The target is a DUF148 domain-containing protein, or possibly one domain of it, from Nippostrongylus brasiliensis. The site combines a largely hydrophobic helical surface, bordered by charged side chains, with a loop rich in histidine and proline. The binder is a 63-residue minibinder with two helices. All structures and changes in binding described here are computer predictions, not laboratory measurements.

Target sequence: MNKALLTAVLALTATAHFHGKDHEHGPHGHHHHHHGPPPPPYLKNVTDDARKEFFSIVKSKNITIAEIRKAVLEWGEKYGIKDQVEQFEEDRKKFIEEFKKNVTELIEQLPTAFEKFSAIKEDLSLTHPEQEDKLEELQAGRPEVYHVLKAAFHQFGPPGHGHHHGGKFKGGRKPHHPPSSSEEADEKDEE

Starting binder, the initial lead: QNLLRRIIRIVFRLFMERLRENARESGYSPEEAEDLYWLYQPEFDEILEEFDDFFRRRRRRRR

Predicted complex (target, then binder):
Amino acid sequence: MNKALLTAVLALTATAHFHGKDHEHGPHGHHHHHHGPPPPPYLKNVTDDARKEFFSIVKSKNITIAEIRKAVLEWGEKYGIKDQVEQFEEDRKKFIEEFKKNVTELIEQLPTAFEKFSAIKEDLSLTHPEQEDKLEELQAGRPEVYHVLKAAFHQFGPPGHGHHHGGKFKGGRKPHHPPSSSEEADEKDEE
Amino acid sequence: QNLLRRIIRIVFRLFMERLRENARESGYSPEEAEDLYWLYQPEFDEILEEFDDFFRRRRRRRR
């Protein structure tokens, strides 16, 4: 499950990584590398005080996003790395454009994936182990697509929340997640 | 329609988890890895807006 999730992100986020690491034979047969987005490389090359200042700027809540971007460029100039900051901003924009393209392609593939998944679920000629095997094969062929599809089923399927253990029987009837979901203090902002 | 926004948010959450893992492997502290979220959050807000606009226009063009 977590591997399928990671694979889906890597497949959806095209990354242009340098070929600096000698991998064993892996699933890197395509043009894309499976490393996902890198952190800014220039933060490793500055003092701890400069790093703290950087994060203080990007976390600012009292200025606009445009002002934050300007302040990051000024920070880069102050510490003599403005070109590196500008290069990363360009690389980030290119990465985001490829990400948008991959998300669009994913969204277009979901109806067909749903139909294939449903056909296996509705095949009454299968035993339960046979159905599980076919679903696993289907998902392995397009892990990124089926991971998103399953997350949507989880979102729109029978609710697993809203009940503590206060139901009349505690047997995982509402098995959304193992957590008891008895502490949802994050709901305060909606009011 | 909220389904597409939810799908994009799922993918963004996965993207952020990978970013944090890459940062940890590069020697960033856990707090710094969490704070890297702010470099990408405005981009994802723009993506959500673009997808909302795209689907809004397709509804109008449909007849």
């Amino acid at each position: 499950m977590n591997k399928a999730l990671l694979t889906a992100v890597l497949a959806l986020t095209a990354t242009a990584h340098f070929h600096g690491k000698d991998h064993e034979h892996g699933p890197h047969g395509h043009h894309h590398h499976h490393h996902g987005p890198p952190p800014p490389p220039y933060l490793k090359n500055v003092t701890d005080d400069a790093r703290k200042e950087f994060f203080s700027i990007v976390k600012s809540k009292n200025i606009t996003i445009a002002e934050i971007r300007k302040a990051v460029l000024e920070w880069g100039e102050k510490y003599g790395i403005k070109d590196q900051v500008e290069q990363f901003e360009e690389d980030r924009k290119k990465f985001i454009e490829e990400f948008k393209k991959n998300v669009t392609e994913l969204i277009e593939q979901l109806p067909t994936a749903f139909e294939k998944f449903s056909a296996i679920k509705e095949d009454l000629s299968l035993t339960h182990p046979e159905q599980e095997d076919k679903l696993e094969e289907l998902q392995a062929g397009r892990p990124e697509v089926y991971h998103v599809l399953k997350a949507a089923f989880h979102q729109f399927g029978p609710p697993g929340h809203g009940h503590h253990h206060g139901g009349k029987f505690k047997g995982g009837r509402k098995p959304h997640h193992p957590p008891s979901s008895s502490e949802e203090a994050d709901e305060k902002d909606e009011e | 329609q909220n389904l597409l926004r939810r799908i994009i948010r799922i993918v963004f959450r996965l993207f952020m988890e990978r970013l944090r893992e890459n940062a940890r492997e590069s020697g960033y502290s856990p707090e710094e890895a969490e704070d890297l979220y702010w470099l990408y959050q405005p981009e994802f807000d723009e993506i959500l807006e673009e997808f909302d606009d795209f689907f809004r226009r397709r509804r109008r063009r449909r007849r």

Round 1 makes R6→H in the binder's first helix, where the arginine rests against target F156. The mutation is predicted to be tolerated, and the lead is unchanged. Histidine keeps that contact and hydrogen-bonds to target Q155, but the added bond brings no evident gain.

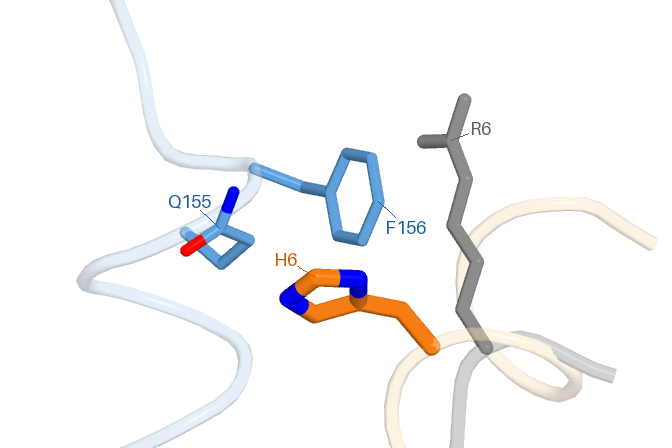
R6→H beside target Q155 and F156, with the old side chain gray, the new one orange and target residues blue. Here and below, any dashes link polar atoms that lie close in one sampled model; the text counts only contacts that most of the models share.

Round 2 combines N22→E + L39→F + P42→Q + E43→R. Binder N22 hydrogen-bonds to the target backbone at H35 and P37. In the second helix, L39 touches target P40, F88 and R92, P42 meets target I65, and E43 contacts target I96 and pairs with R92. The set is predicted to be damaging and is dropped. No reliable pose emerges, so repulsion between the new arginine and target R92 is only one possible cause.

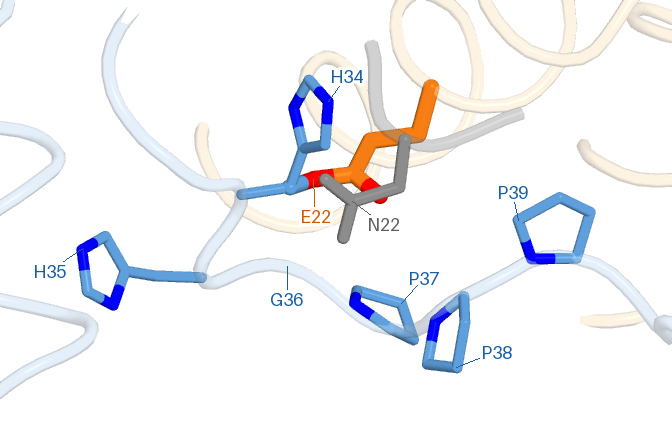
N22→E beside the target loop from H34 to P39.

Round 3 tries L36→R + L39→A. Binder L36 lies against target P39, P40 and F55, next to L39 on target P40 and F88. The pair is predicted to be severely damaging, and the binder cannot be placed with confidence. Adding a charge while trimming its neighbour probably spoils a shared hydrophobic patch.

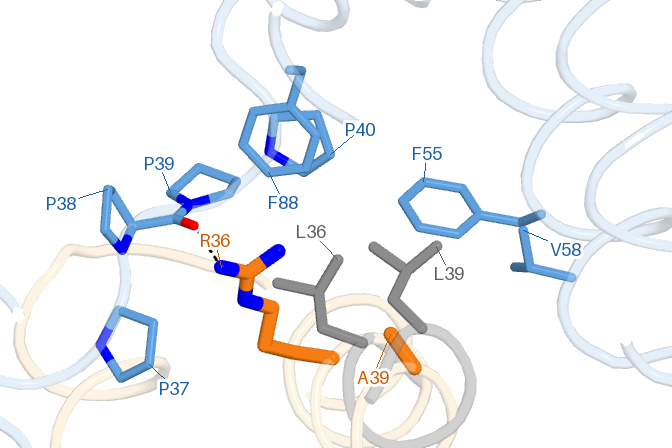
L36→R + L39→A near target P40, F55 and F88.

Round 4 brings L14→M + F51→I. Binder L14 touches target L5 and V9, while F51 covers target V103, T104 and I107. Predicted to be advantageous, this design becomes the current lead. Methionine now reaches target H147, isoleucine sits on target K100 and V103, and binder R58 gains a salt bridge to target E108. Both helices may settle better, though neither mutation can be credited alone.

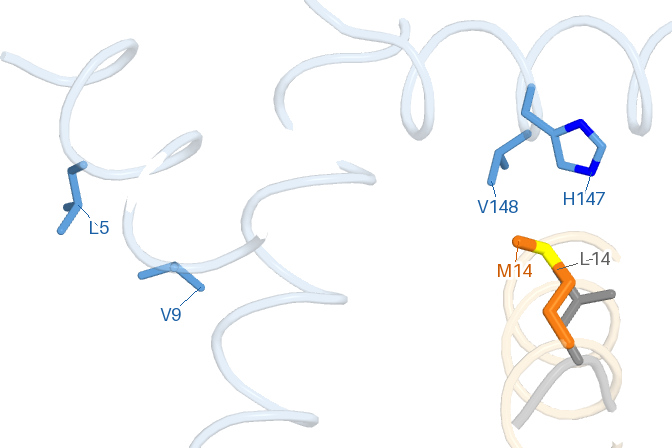
L14→M among target L5, V9, H147 and V148.

Round 5 tests L19→E, at a first-helix leucine lying against target P37. The change is predicted to be highly damaging. Glutamate still touches the proline, but the binder shifts. A proline ring offers a carboxylate no hydrogen-bond donor, so the charge probably loses water without compensation.

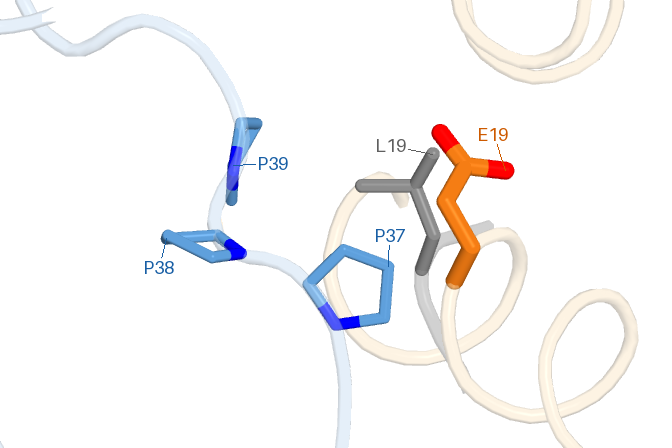
L19→E next to target P37, P38 and P39.

Round 6 makes V11→A + S26→R + F44→M + F55→L. Binder V11 touches target F99 and V148, S26 grazes target P39 and K44, F44 meets target F99, and binder F55 spans target T104, I107 and E108. Together they are predicted to be damaging. The pose moves, A11 loses target V148 while gaining V9, and L55 retains only target I107. Reduced hydrophobic bulk may outweigh the new backbone hydrogen bond between R26 and target K44.

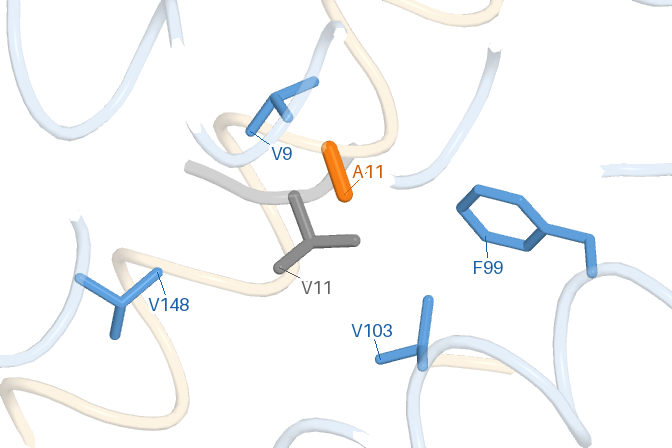
V11→A with target V9, F99, V103 and V148.

Round 7 introduces L3→M near the binder's N terminus, where leucine contacts target F156. It is predicted to be tolerated and is not adopted. Methionine also reaches target L5 and A8, but extra contact at this end of the helix seems to matter little.

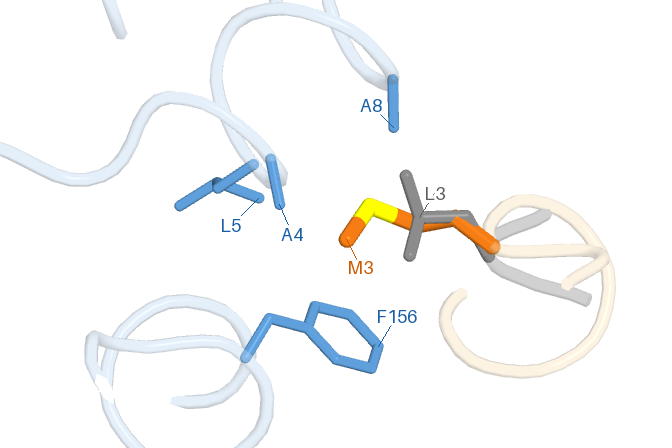
L3→M near target L5, A8 and F156, with the old binder laid onto the new pose.

Round 8 shortens an acid with E43→D. In the current lead, this glutamate forms salt bridges with target R69 and R92. The mutation is predicted to be advantageous and is carried forward. Aspartate keeps both bridges and also touches target I96. The shorter side chain may hold the same charge in place with less flexibility to give up.

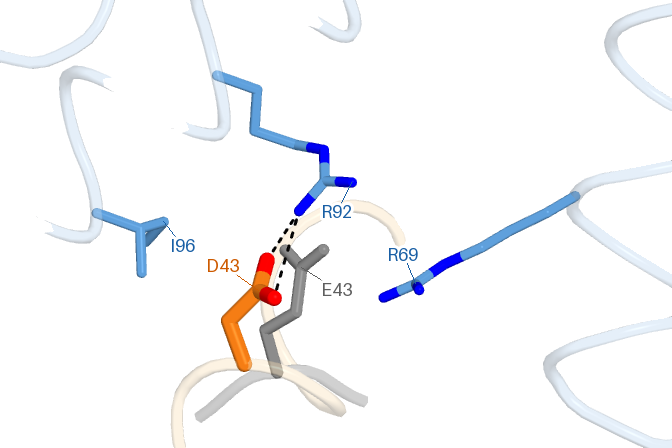
E43→D with target R69, R92 and I96.

Round 9 combines R13→K + L39→H + E50→L + F54→A. Binder R13 hydrogen-bonds to target Q155, L39 contacts target P40 and F88, E50 pairs with target K100, and binder F54 rests on target T104. This combination is predicted to be strongly damaging. In the shifted pose, K13 and A54 have no lasting partners, H39 loses target P40, and L50 cannot form the salt bridge. The cost may be spread over all these losses.

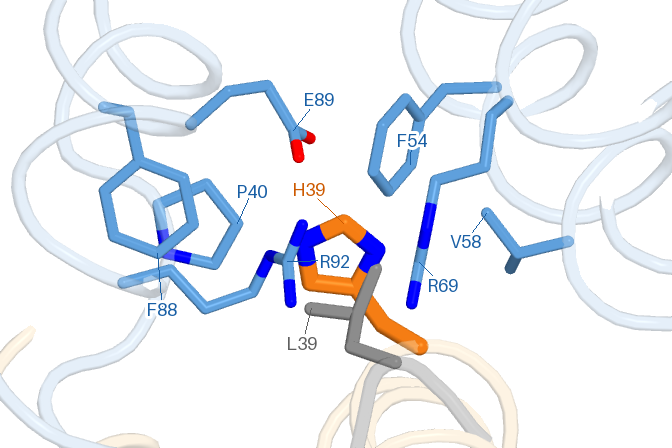
L39→H near target P40, F88 and R92.

Round 10 makes L3→M + F15→E + L19→A + I47→T. Binder L3 touches target F156, F15 lies on target P37 and F99, L19 also meets P37, and I47 contacts target I96, F99 and K100. The set is predicted to be advantageous and gives a new lead. M3 adds target A8, while T47 keeps only target K100. E15 retains the old contacts, reaches target F95 and hydrogen-bonds to target H34, although that bond does not persist in later models. A19 still touches target P37, suggesting that a small nonpolar group suffices where glutamate fared poorly. L3→M alone was neutral, so the gain probably involves the other mutations.

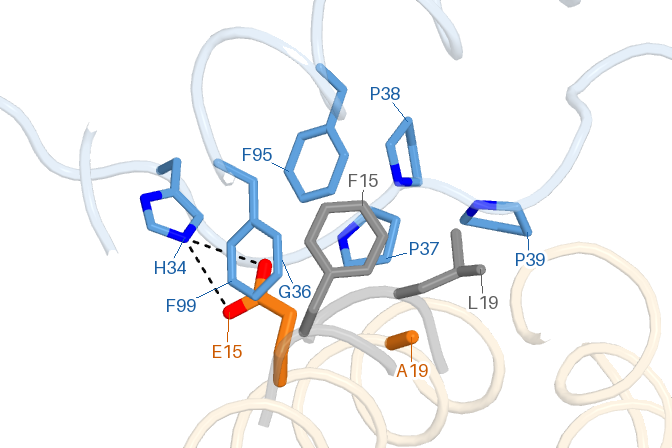
F15→E + L19→A near target H34, P37, F95 and F99.

Round 11 tries N2→H + R6→S + V11→G + F55→H. Binder N2 has no stable partner, R6 touches target F156, V11 sits among target F99, V103 and V148, and binder F55 contacts target T15, T104, I107 and E108. The result is predicted to be very damaging. H2 and S6 both touch target F156, but the binder moves, G11 only brushes target F99, and H55 disengages. As in round 6, positions 11 and 55 lose hydrophobic bulk together, and glycine may also destabilize the helix.

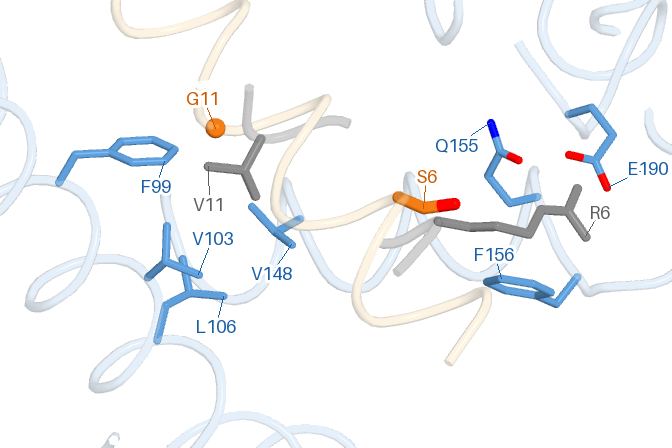
R6→S + V11→G near target F99, V103, V148 and F156.

Round 12 pairs Y37→K + Y40→W in the second helix. Binder Y37 makes no consistent target contact, while Y40 touches target P37 and R92 and hydrogen-bonds to the backbone of target P38. The pair is predicted to be advantageous and becomes the current lead. K37 stays free, whereas W40 spreads across target P37, P38, R92, F95 and I96. The larger ring plausibly helps by bridging loop and helix, though it is not tested alone.

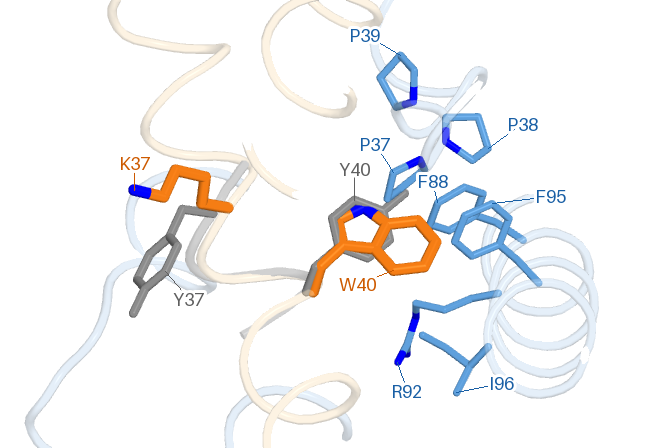
Y37→K + Y40→W near target P37, P38, R92, F95 and I96.

Round 13 makes D35→I, replacing an aspartate that touches target F55 and forms a salt bridge with target K59. This is predicted to be damaging. Isoleucine keeps both neighbours and adds target V58, but the added packing apparently cannot replace the charge pair.

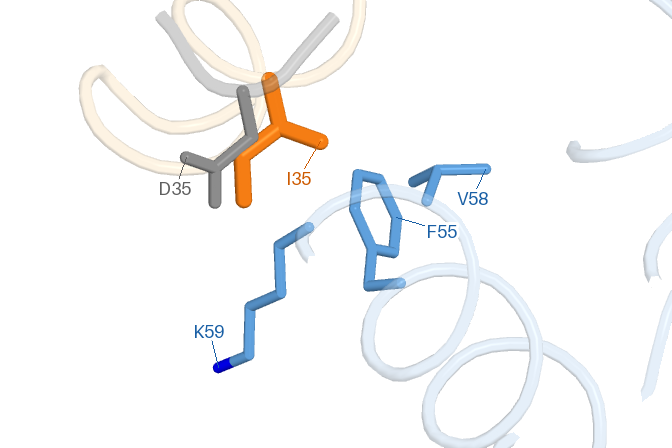
D35→I beside target F55, V58 and K59.

Round 14 tests I8→E, where the first-helix isoleucine leans on target I107. It is predicted to be damaging. Glutamate finds no stable partner, and binder F12 also loses target V103. A charge probably suits this hydrophobic stretch poorly.

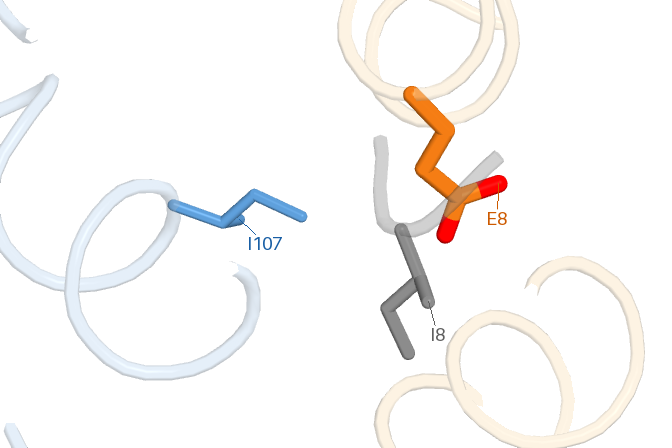
I8→E next to target I107.

Round 15 exchanges aromatics with Y28→F + W40→Y. Binder Y28, between the helices, contacts target P39, L43 and R51 and hydrogen-bonds to the backbone of target P40, while W40 bridges the target's loop and helix. The exchange is predicted to be tolerated, and the lead stands. F28 loses the hydrogen bond but stays on target P39 and L43. Y40 covers less surface but regains its bond to target P38. These trades may balance, which cautions against giving tryptophan all the credit for round 12.

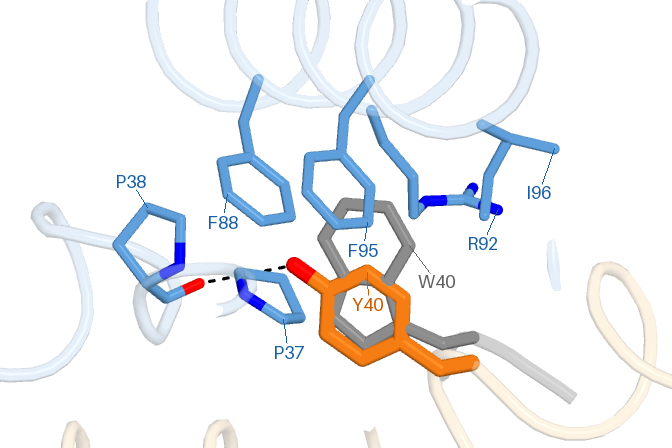
W40→Y among target P37, P38, R92, F95 and I96.

Round 16 combines I10→L + E15→K + S26→L + I51→F. Binder I10 contacts target A151, A152, Q155 and F156, E15 touches target P37 and F99, S26 skims target P39 and K44, and I51 meets target K100 and V103. The set is predicted to be heavily damaging. L26 settles on target P39, but L10 trades its partners for target V148, K15 loses target P37, and F51 loses target K100. Poorer seating of the first helix is a possible cause.

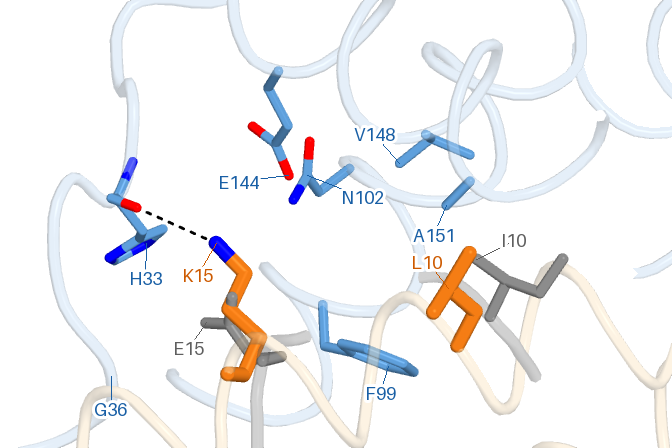
I10→L + E15→K near target F99, V148 and A151.

Round 17 tries E15→L + N22→D. Binder E15 lies on target P37 and F99, and N22 hydrogen-bonds to the backbone of target H35, G36 and P37. Together they are predicted to be damaging. L15 leaves target P37 for V9 and T13, keeping F99, and D22 bonds only to target H35. Unlike asparagine, the aspartate side chain cannot donate to backbone carbonyls, which may loosen the hold on the loop.

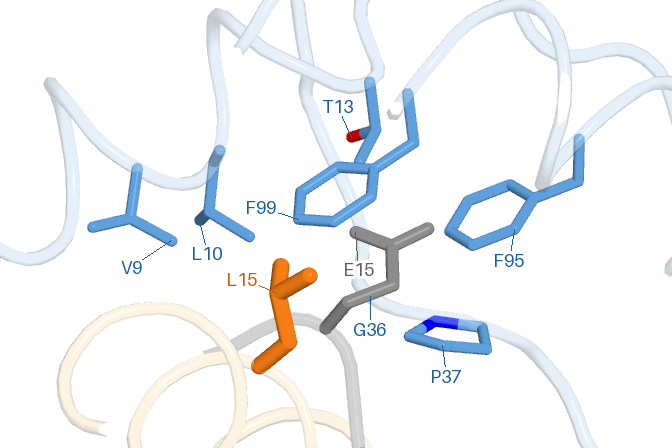
E15→L with target V9, T13, P37 and F99.

Round 18 makes Y28→W + D35→N + L36→R + P42→K. Binder Y28 lies on target P39, L43 and R51, D35 pairs with target K59, L36 touches target P40 and F55, and P42 meets target I65. The combination is predicted to be severely damaging, with no trustworthy pose to interpret. It shares L36→R with round 3, making that charge a suspect, though an unproven one.

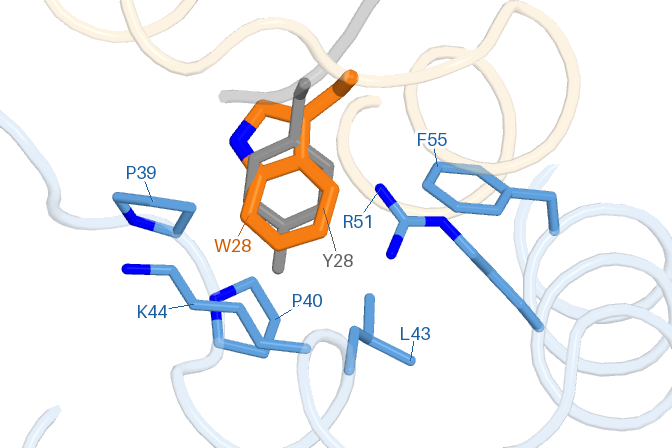
Y28→W near target P39, P40, L43 and R51, with the variant laid onto the earlier design's pose.

The best design is the lead from round 12, carrying L3→M + L14→M + F15→E + L19→A + Y37→K + Y40→W + E43→D + I47→T + F51→I. It is predicted to bind far better than the start, with a confidently modelled interface.

Final binder: QNMLRRIIRIVFRMEMERARENARESGYSPEEAEDLKWLWQPDFDETLEEIDDFFRRRRRRRR

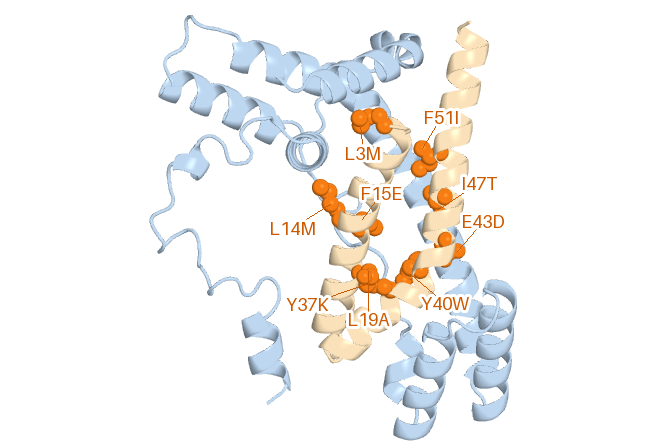
The final complex, with the target pale blue, the binder pale orange and side chains that differ from the start shown as orange spheres.

For this target, the predictions favor a hydrophobic face held by a few well-placed polar partners. On the binder's first helix, that means nonpolar side chains at 7, 8, 10 and 11 against target V103, I107, L110, V148 and F156. Along the target's proline-rich loop, they favor a small nonpolar residue at binder position 19, an asparagine at 22 to bond with the backbone, and an aromatic ring at 28. Glutamate at 15 accompanies a gain, but its own contribution is unresolved.

On the second helix, the models favor leucines at 36 and 39 around target P40, tryptophan or tyrosine at 40, and hydrophobic residues at 44, 51 and 55 along target F99 to I107. Acids belong at binder 35, facing target K59, and at 43, where aspartate is preferred against target R69 and R92.

The clearest things to avoid, each predicted to be damaging alone, are glutamate at binder 8 or 19 and trading the acid at 35 for isoleucine. Shrinking 11 and 55, replacing 22, 36 or 39, and disturbing 10 also look unfavorable, although that evidence comes only from combined mutations.